Mutations in a minibinder against a bacterial reactive intermediate/imine deaminase

Target, a bacterial reactive intermediate/imine deaminase: MPLIFSNKEHAYIEKEKTEISQLFSVSKAPAAAGPYNKAFWSGDLLFCSGQIALDVNTMQLIKGGIEEQTRQACRNVSYVLEEYGLGLKNVVKTTIYLSNIEDYDIVNNIYKNYFVLKPARTLVEVAKLPKGALIEIEVIAKR

Starting minibinder: MSKEEREQLRKLRLVKKAFKQAYKIAKIPPKGNHTEQEAKAINKGAFEAYLRGYGFENIQELFDFADTL

The two are predicted to dock like this:
């Protein structure tokens, strides 16, 4: 592992890595699929649209059941918050919509690893979710 | 110049070529109507396809390779 390159070559590599990362920096959050924004500021509160387990590249539900969909929905919430300079620790309220209330314990076991500060929560069963999703997560965050 | 030094120079030239290609791809908007985010995603995919021709699965693998120099 010979070090034949100067500080100039290593500085060049680091500069280009930064610039190239910025050239291809894309949103990790799924795009809004209708006449709404992914999130909207009101004062210090960020009101976020509900997230289902969409794959950002295909805009279809990921393959998998409630465990996989819960993880992806949580990640999608996190991705939206990142676009607004926030993280999951900024969340003060969640609302969870389930297609089947019997999934409650499975969802809790996963959810607790994402929303570690235990924000206020509502959880309900609904008749249907978009695209046949098993879970949708809506959050309100504070900067 | 040793065999190892020649190989390191070859690797640096490959990295520089790949970095230049990234800018070339990013300058050309993809065909069709796209948001800025969609265009960046398409161009990222095109660059990663180029990189796979050199054995890098994605941009991070190129960066990891460059870090070995």
């Amino acid at each position: 592992m010979p070090l034949i390159f100067s500080n100039k070559e290593h500085a060049y590599i680091e500069k280009e890595k930064t610039e190239i990362s910025q050239l291809f920096s894309v949103s990790k959050a799924p795009a809004a699929a209708g006449p709404y924004n992914k999130a909207f500021w009101s004062g210090d509160l960020l009101f976020c649209s509900g997230q289902i387990a969409l794959d950002v590249n295909t805009m279809q539900l990921i393959k998998g059941g409630i465990e996989e969909q819960t993880r992806q929905a949580c990640r999608n919430v996190s991705y939206v918050l990142e676009e607004y300079g926030l993280g999951l620790k900024n969340v003060v309220k969640t609302t969870i919509y389930l297609s089947n209330i019997e999934d409650y314990d499975i969802v809790n076991n996963i959810y607790k690893n994402y929303f570690v500060l235990k924000p206020a929560r509502t959880l309900v069963e609904v008749a249907k979710l978009p695209k046949g999703a098993l879970i949708e997560i809506e959050v309100i965050a504070k900067r | 110049m040793s065999k190892e030094e020649r190989e390191q120079l070859r690797k640096l030239r490959l990295v520089k070529k790949a970095f230049k290609q990234a800018y070339k791809i990013a300058k050309i908007p993809p065909k069709g109507n796209h948001t800025e985010q969609e265009a960046k995603a398409i161009n990222k995919g095109a660059f990663e396809a180029y990189l796979r021709g050199y054995g890098f699965e994605n941009i991070q693998e190129l960066f990891d390779f460059a870090d070995t120099l």

All structures and binding effects described here came from computation, not from experiment.

1. Against the target, L9A made for an essentially unchanged binder in the prediction. L9, in the binder's first helix, had rested against target F5, which the shorter alanine only grazed. Elsewhere, binder K16 gained a salt bridge to target E9, and binder K40 a hydrogen bond to the backbone of target Q22, perhaps offsetting the loss. The mutation was not kept.

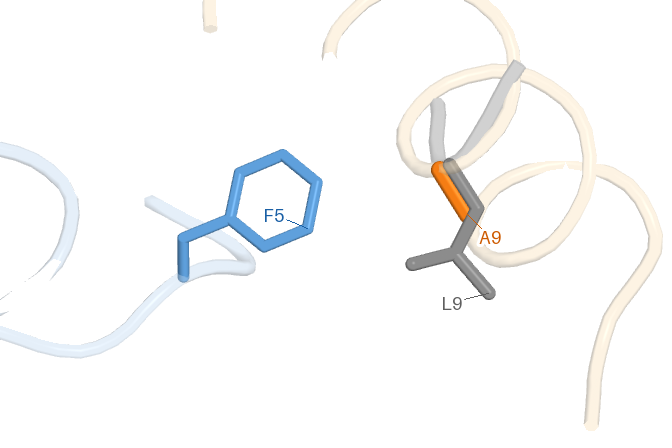
L9A beside target F5, with the old side chain in gray, the new one in orange and the target residue in blue. Only one of the repeated predictions is pictured each time, with dashes for its possible hydrogen bonds; a bond that most other predictions lack is treated as absent in the text.

2. For the binder in complex with the target, Y23K was predicted to be roughly affinity-neutral. The first-helix tyrosine had hydrogen-bonded to target E16 and E19 and lain against E16, I20 and L23. Lysine formed salt bridges with the same glutamates but gave up the nonpolar contacts, apparently an even trade. Tyrosine stayed.

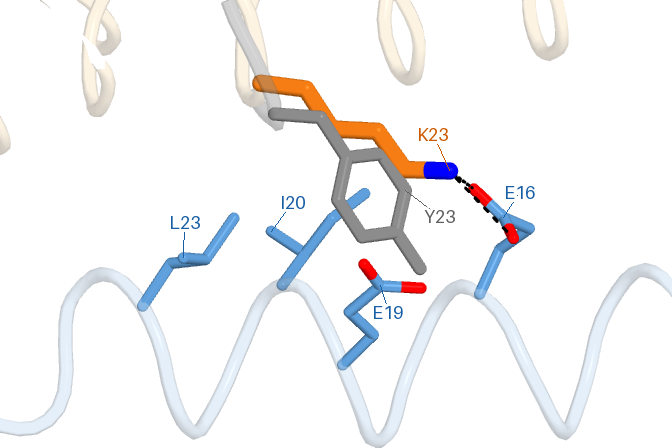
Y23K with target E16, E19, I20 and L23.

3. In the Q37F mutant, modelled recognition of the target was about equal to that of the parent sequence. Glutamine, in the second helix, had hydrogen-bonded to the backbone of target S27. Phenylalanine could not make that bond and leaned on target V26 and N57 instead. It was not adopted.

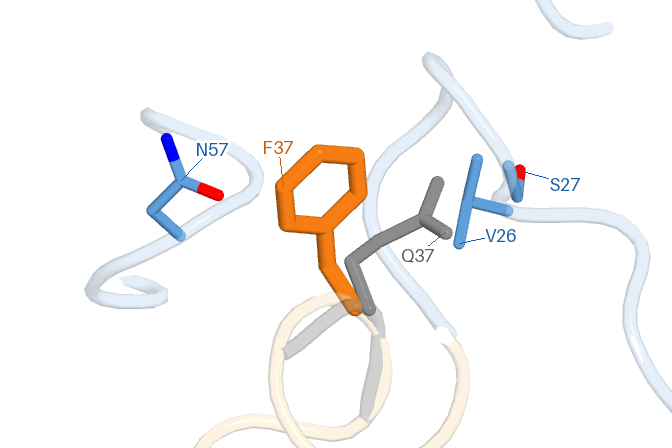
Q37F with target V26, S27 and N57.

4. The binder carrying A22P underperformed the parent sequence in predicted binding and was discarded. Proline met target I20 and F24 as alanine had, and binder F19 gained contact with target I13. However, binder A26 lost target F24, and binder L69 its backbone hydrogen bond to target H10. Lacking an amide hydrogen, proline may have distorted the first helix.

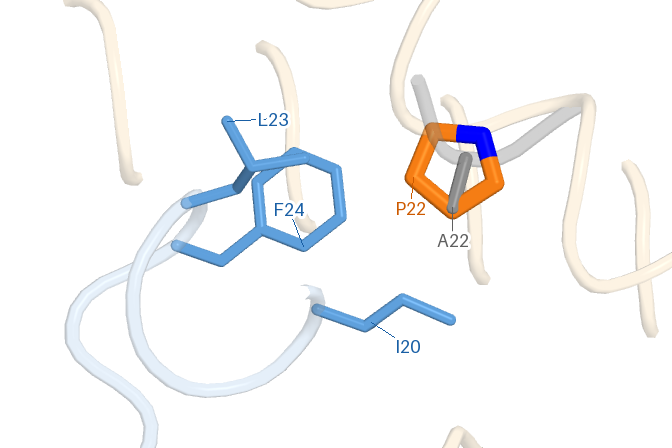
A22P with target I20, L23 and F24.

5. In the presence of K16R, computed binding appeared unaffected. Both residues lay against target Y12 from the first helix, suggesting that either long, positively charged side chain could serve there. The parent sequence was retained.

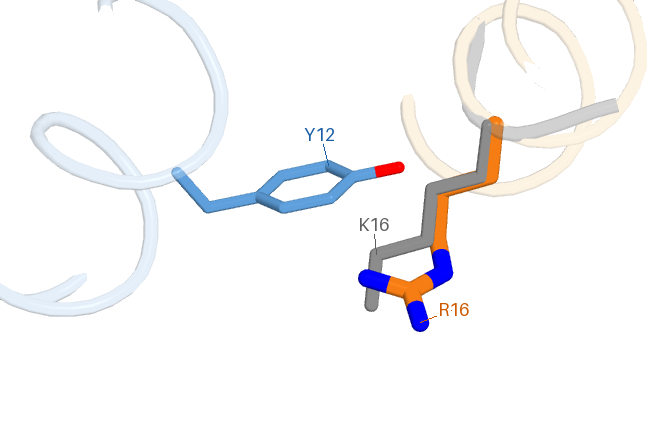
K16R beside target Y12.

6. Q8H made for a binder of about the same predicted strength. Glutamine, in the first helix, had touched target I4 and F5, whereas histidine hydrogen-bonded to target E9. Binder E5 lost target I4, while binder L12 and L69 left target F5 for target E9 and I13, respectively. The rearrangement brought no evident advantage and was not kept.

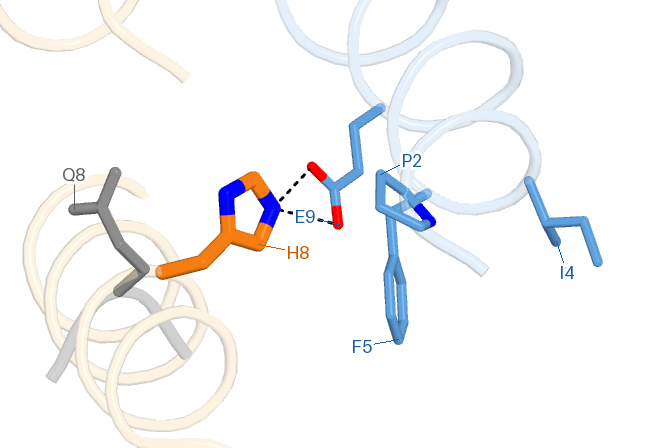
Q8H with target P2, I4, F5 and E9.

7. A41S was computed to be an affinity-neutral change. This second-helix alanine had only brushed target V26, and serine found no lasting partner on the target for its hydroxyl. The position seemed peripheral, and alanine remained.

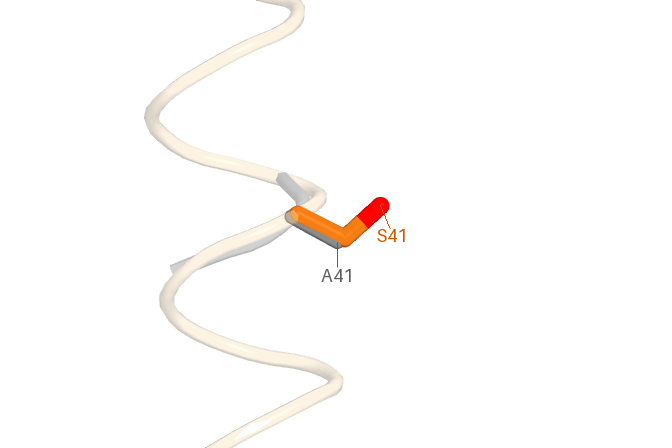
A41S, with no target residue near enough to be drawn.

8. In the F63V mutant, predicted recognition of the target was poorer than in the parent sequence. F63, in the third helix, had lain against target K17 and I20. The mutant could not be placed reliably on the target, so its contacts were uncertain, but loss of the broad aromatic surface was a plausible cause. Phenylalanine was retained.

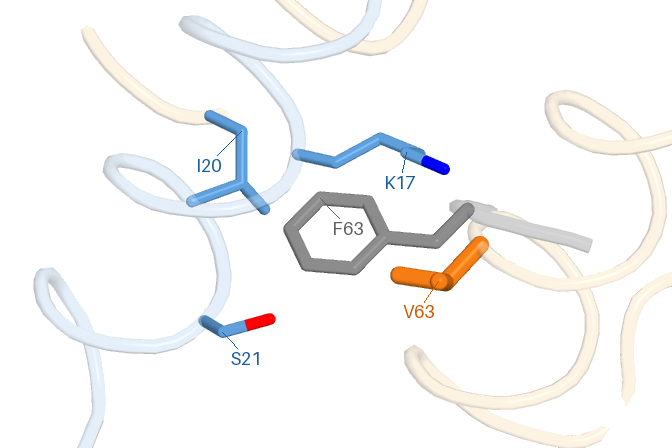
F63V with target K17, I20 and S21.

9. The binder carrying D67W fell short of the parent sequence in modelled binding and was dropped. The third-helix aspartate had formed a salt bridge with target K17, despite sitting near the like charge of target E14. Tryptophan merely skimmed both. Binder K16 and K40 gained polar contacts, and binder F19 exchanged target Y12 for I13, but these shifts apparently did not make up for the lost charge pair.

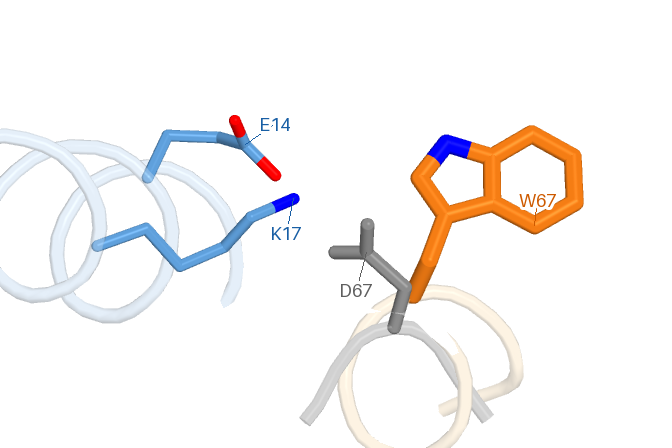
D67W with target E14 and K17.

10. With A66V present, predicted binding appeared diminished. Alanine, in the third helix, had lightly touched target I13, and no trustworthy bound arrangement emerged for the mutant. A branched side chain may have crowded the site or suited the helix less well. Alanine stayed.

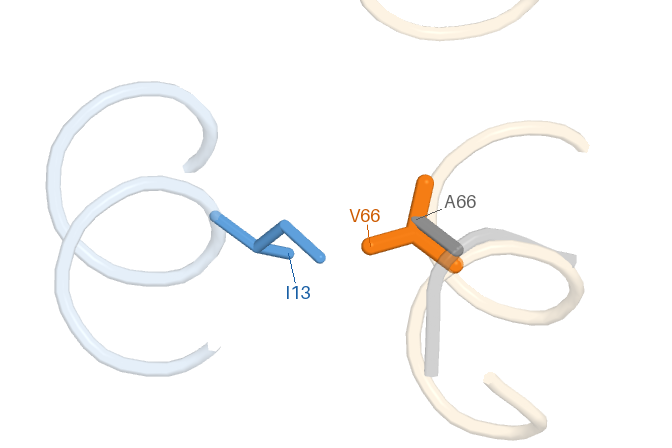
A66V laid onto the parent's pose, beside target I13.

11. Against the target, N43H left the binder much the same in the prediction. Histidine, like the second-helix asparagine it replaced, rested on target F24, although binder A26 lost contact with that ring. The mutation was not carried forward.

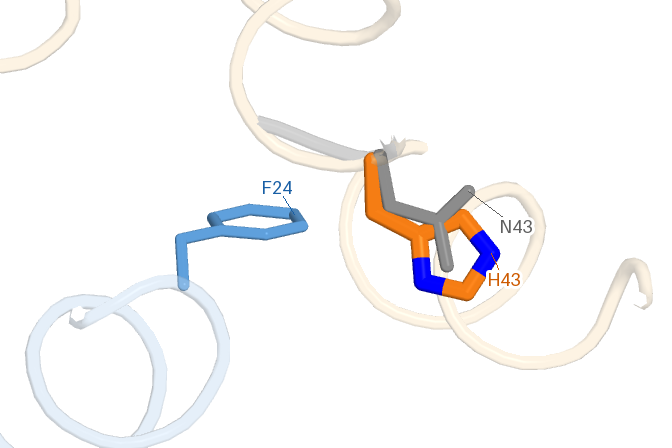
N43H beside target F24.

12. In the modelled complex, F63L was an affinity-reducing change and was rejected. As with valine, the parent's contacts with target K17 and I20 gave way to an uncertain placement. Leucine is hydrophobic and favors helices, so the result suggested that this position depended on the size or flat shape of phenylalanine.

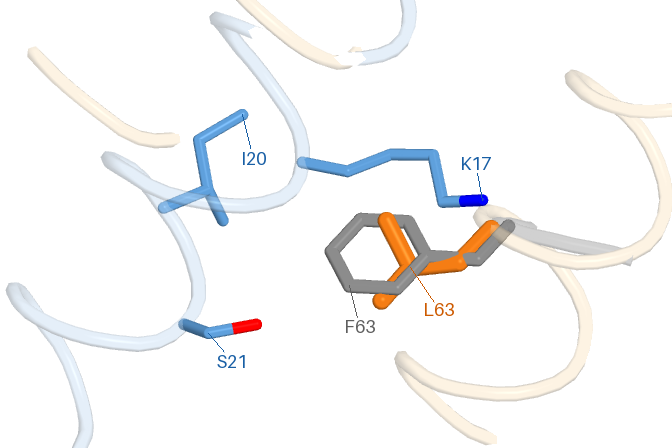
F63L laid onto the parent's pose, with target K17, I20 and S21.

13. In the D64N mutant, computed recognition of the target was improved over the parent sequence. Neither residue at this third-helix position held a persistent target contact, but binder K40 gained a hydrogen bond to the backbone of target Q22 and a contact with target L23. Removing a negative charge near target D55 may have eased repulsion. This mutant became the parent sequence.

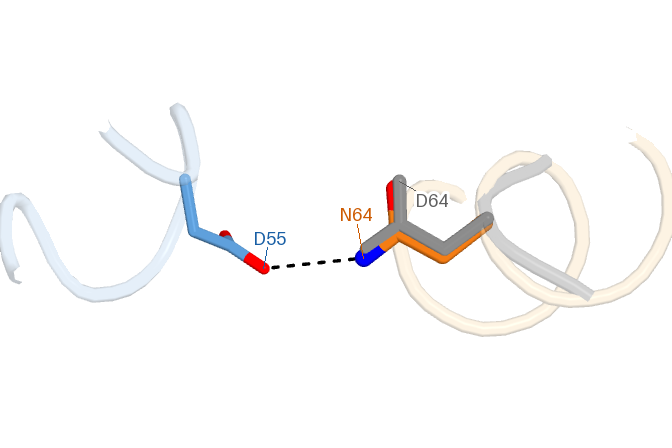
D64N near target D55.

14. The binder carrying Q60Y outperformed the new parent sequence in predicted binding. Glutamine, in the third helix, had made no stable contact. Tyrosine settled against the target loop residues V26, V56 and N57 and hydrogen-bonded to the backbone of target S27. A ring tipped with a hydroxyl seemed well suited to this partly nonpolar, partly polar patch. Q60Y was carried forward with D64N.

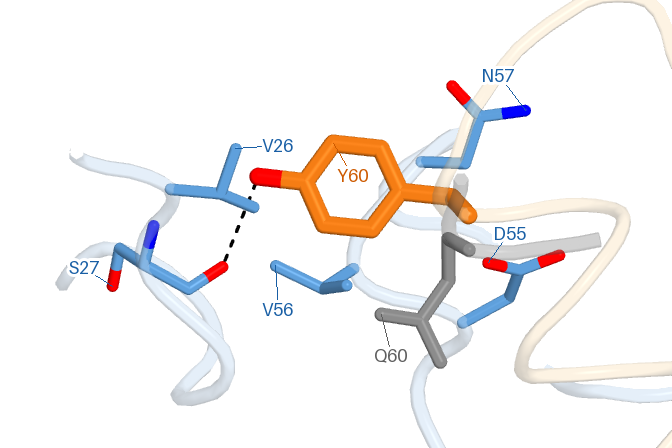
Q60Y with target V26, S27, D55, V56 and N57.

15. In the presence of Y60N, modelled binding appeared weaker. Asparagine preserved the hydrogen bond to target S27 and the contact with V56, but not those with V26 and N57. Binder I59 replaced binder K44 against target V26, and binder F63 reached target K28. The hydrogen bond apparently did not suffice without the ring, and tyrosine was kept.

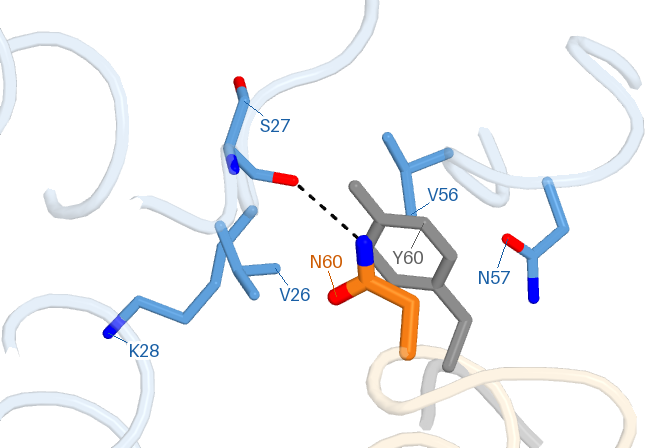
Y60N with target V26, S27, K28, V56 and N57.

16. Y60I made for a worse binder in the prediction and was set aside. Isoleucine still touched target V26, V56 and N57 but could not hydrogen-bond to the S27 backbone, and the surrounding contacts shifted as they had with asparagine. Nonpolar contact alone also seemed insufficient.

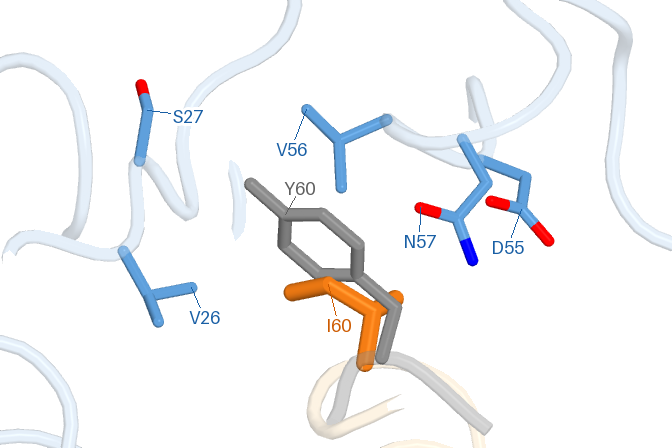
Y60I with target V26, S27, D55, V56 and N57.

17. Y60W was predicted to be an affinity-reducing change. Tryptophan retained both the contacts with target V26, V56 and N57 and the hydrogen bond to the S27 backbone, so the contacts did not explain the result. The larger ring may have fitted less comfortably. Tyrosine again remained.

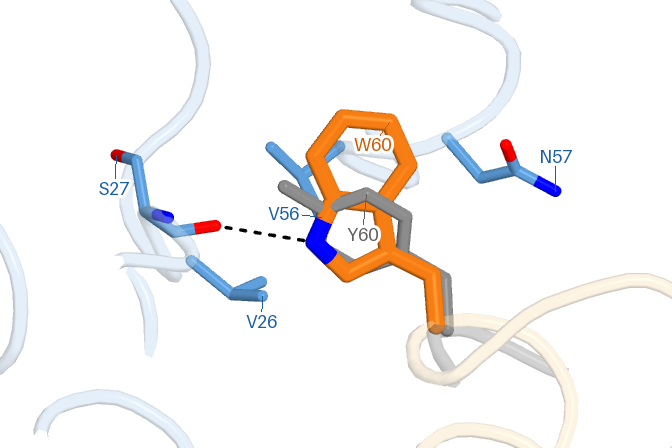
Y60W with target V26, S27, V56 and N57.

18. In the N43F mutant, predicted recognition was on a level with that of the parent sequence. Phenylalanine met target F24 as asparagine had, while binder Y23 lost target I20 and binder A26 lost target F24. As with histidine, any benefit from a ring may have been cancelled by lost contacts nearby. The mutation was not kept.

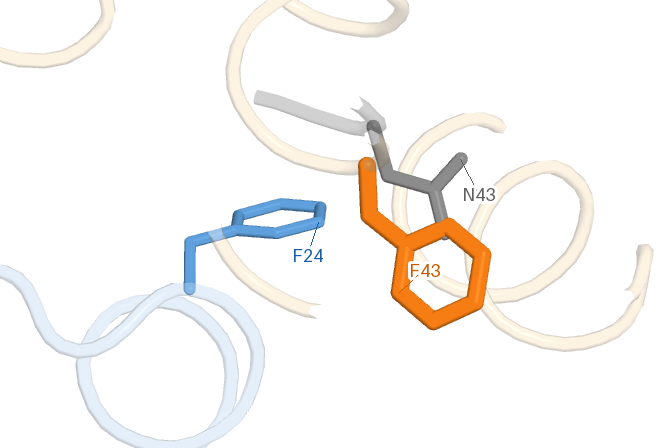
N43F beside target F24.

19. The binder carrying Q8N surpassed the parent sequence in computed binding. The shorter amide kept the contacts with target I4 and F5. Binder L69 gave up target H10 and I13 and formed a backbone-to-backbone hydrogen bond with target I4, while binder F19 and A66 came to rest on target I13. The gain may therefore have come indirectly, through a reseated binder C-terminus. Q8N was retained.

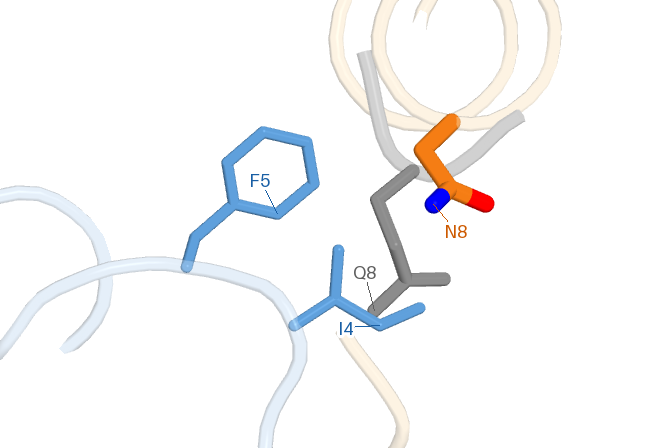
Q8N with target I4 and F5.

The best design, Q8N+Q60Y+D64N, was predicted to bind far better than the starting minibinder. Its sequence was: MSKEERENLRKLRLVKKAFKQAYKIAKIPPKGNHTEQEAKAINKGAFEAYLRGYGFENIYELFNFADTL

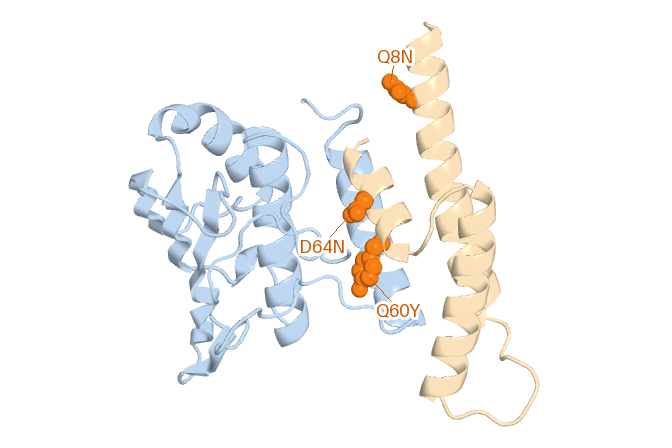
The final complex, with the target in pale blue, the binder in pale orange and the side chains of Q8N+Q60Y+D64N as orange spheres.

The predictions favored a binder that covered the target's exposed hydrophobic residues and added polar contacts around them. In the final model, binder F19, A22, Y23 and A26 lay along the target helix from Y12 to F24, and binder N43, K44, F47 and I59 gathered around target F24. Binder N8, L9, L12 and L69 met the target loop at I4 and F5, with a short amide preferred at binder position 8.

The clearest preferences lay in the binder's third helix. They were for tyrosine at 60, touching target V26, V56 and N57 and bonding to the S27 backbone; phenylalanine at 63, against target K17 and I20; neutral asparagine at 64, which in the final model hydrogen-bonded to target D55; a small alanine at 66, beside target I13; and aspartate at 67, ultimately paired with target K17 and R75.

Binder positions 9, 16, 23, 37, 41 and 43 tolerated the mutations tried, without predicted gain. The predictions argued against proline at 22, asparagine, isoleucine or tryptophan in place of tyrosine at 60, smaller aliphatic residues at 63, valine at 66, and trading the charge at 67 for a bulky aromatic ring.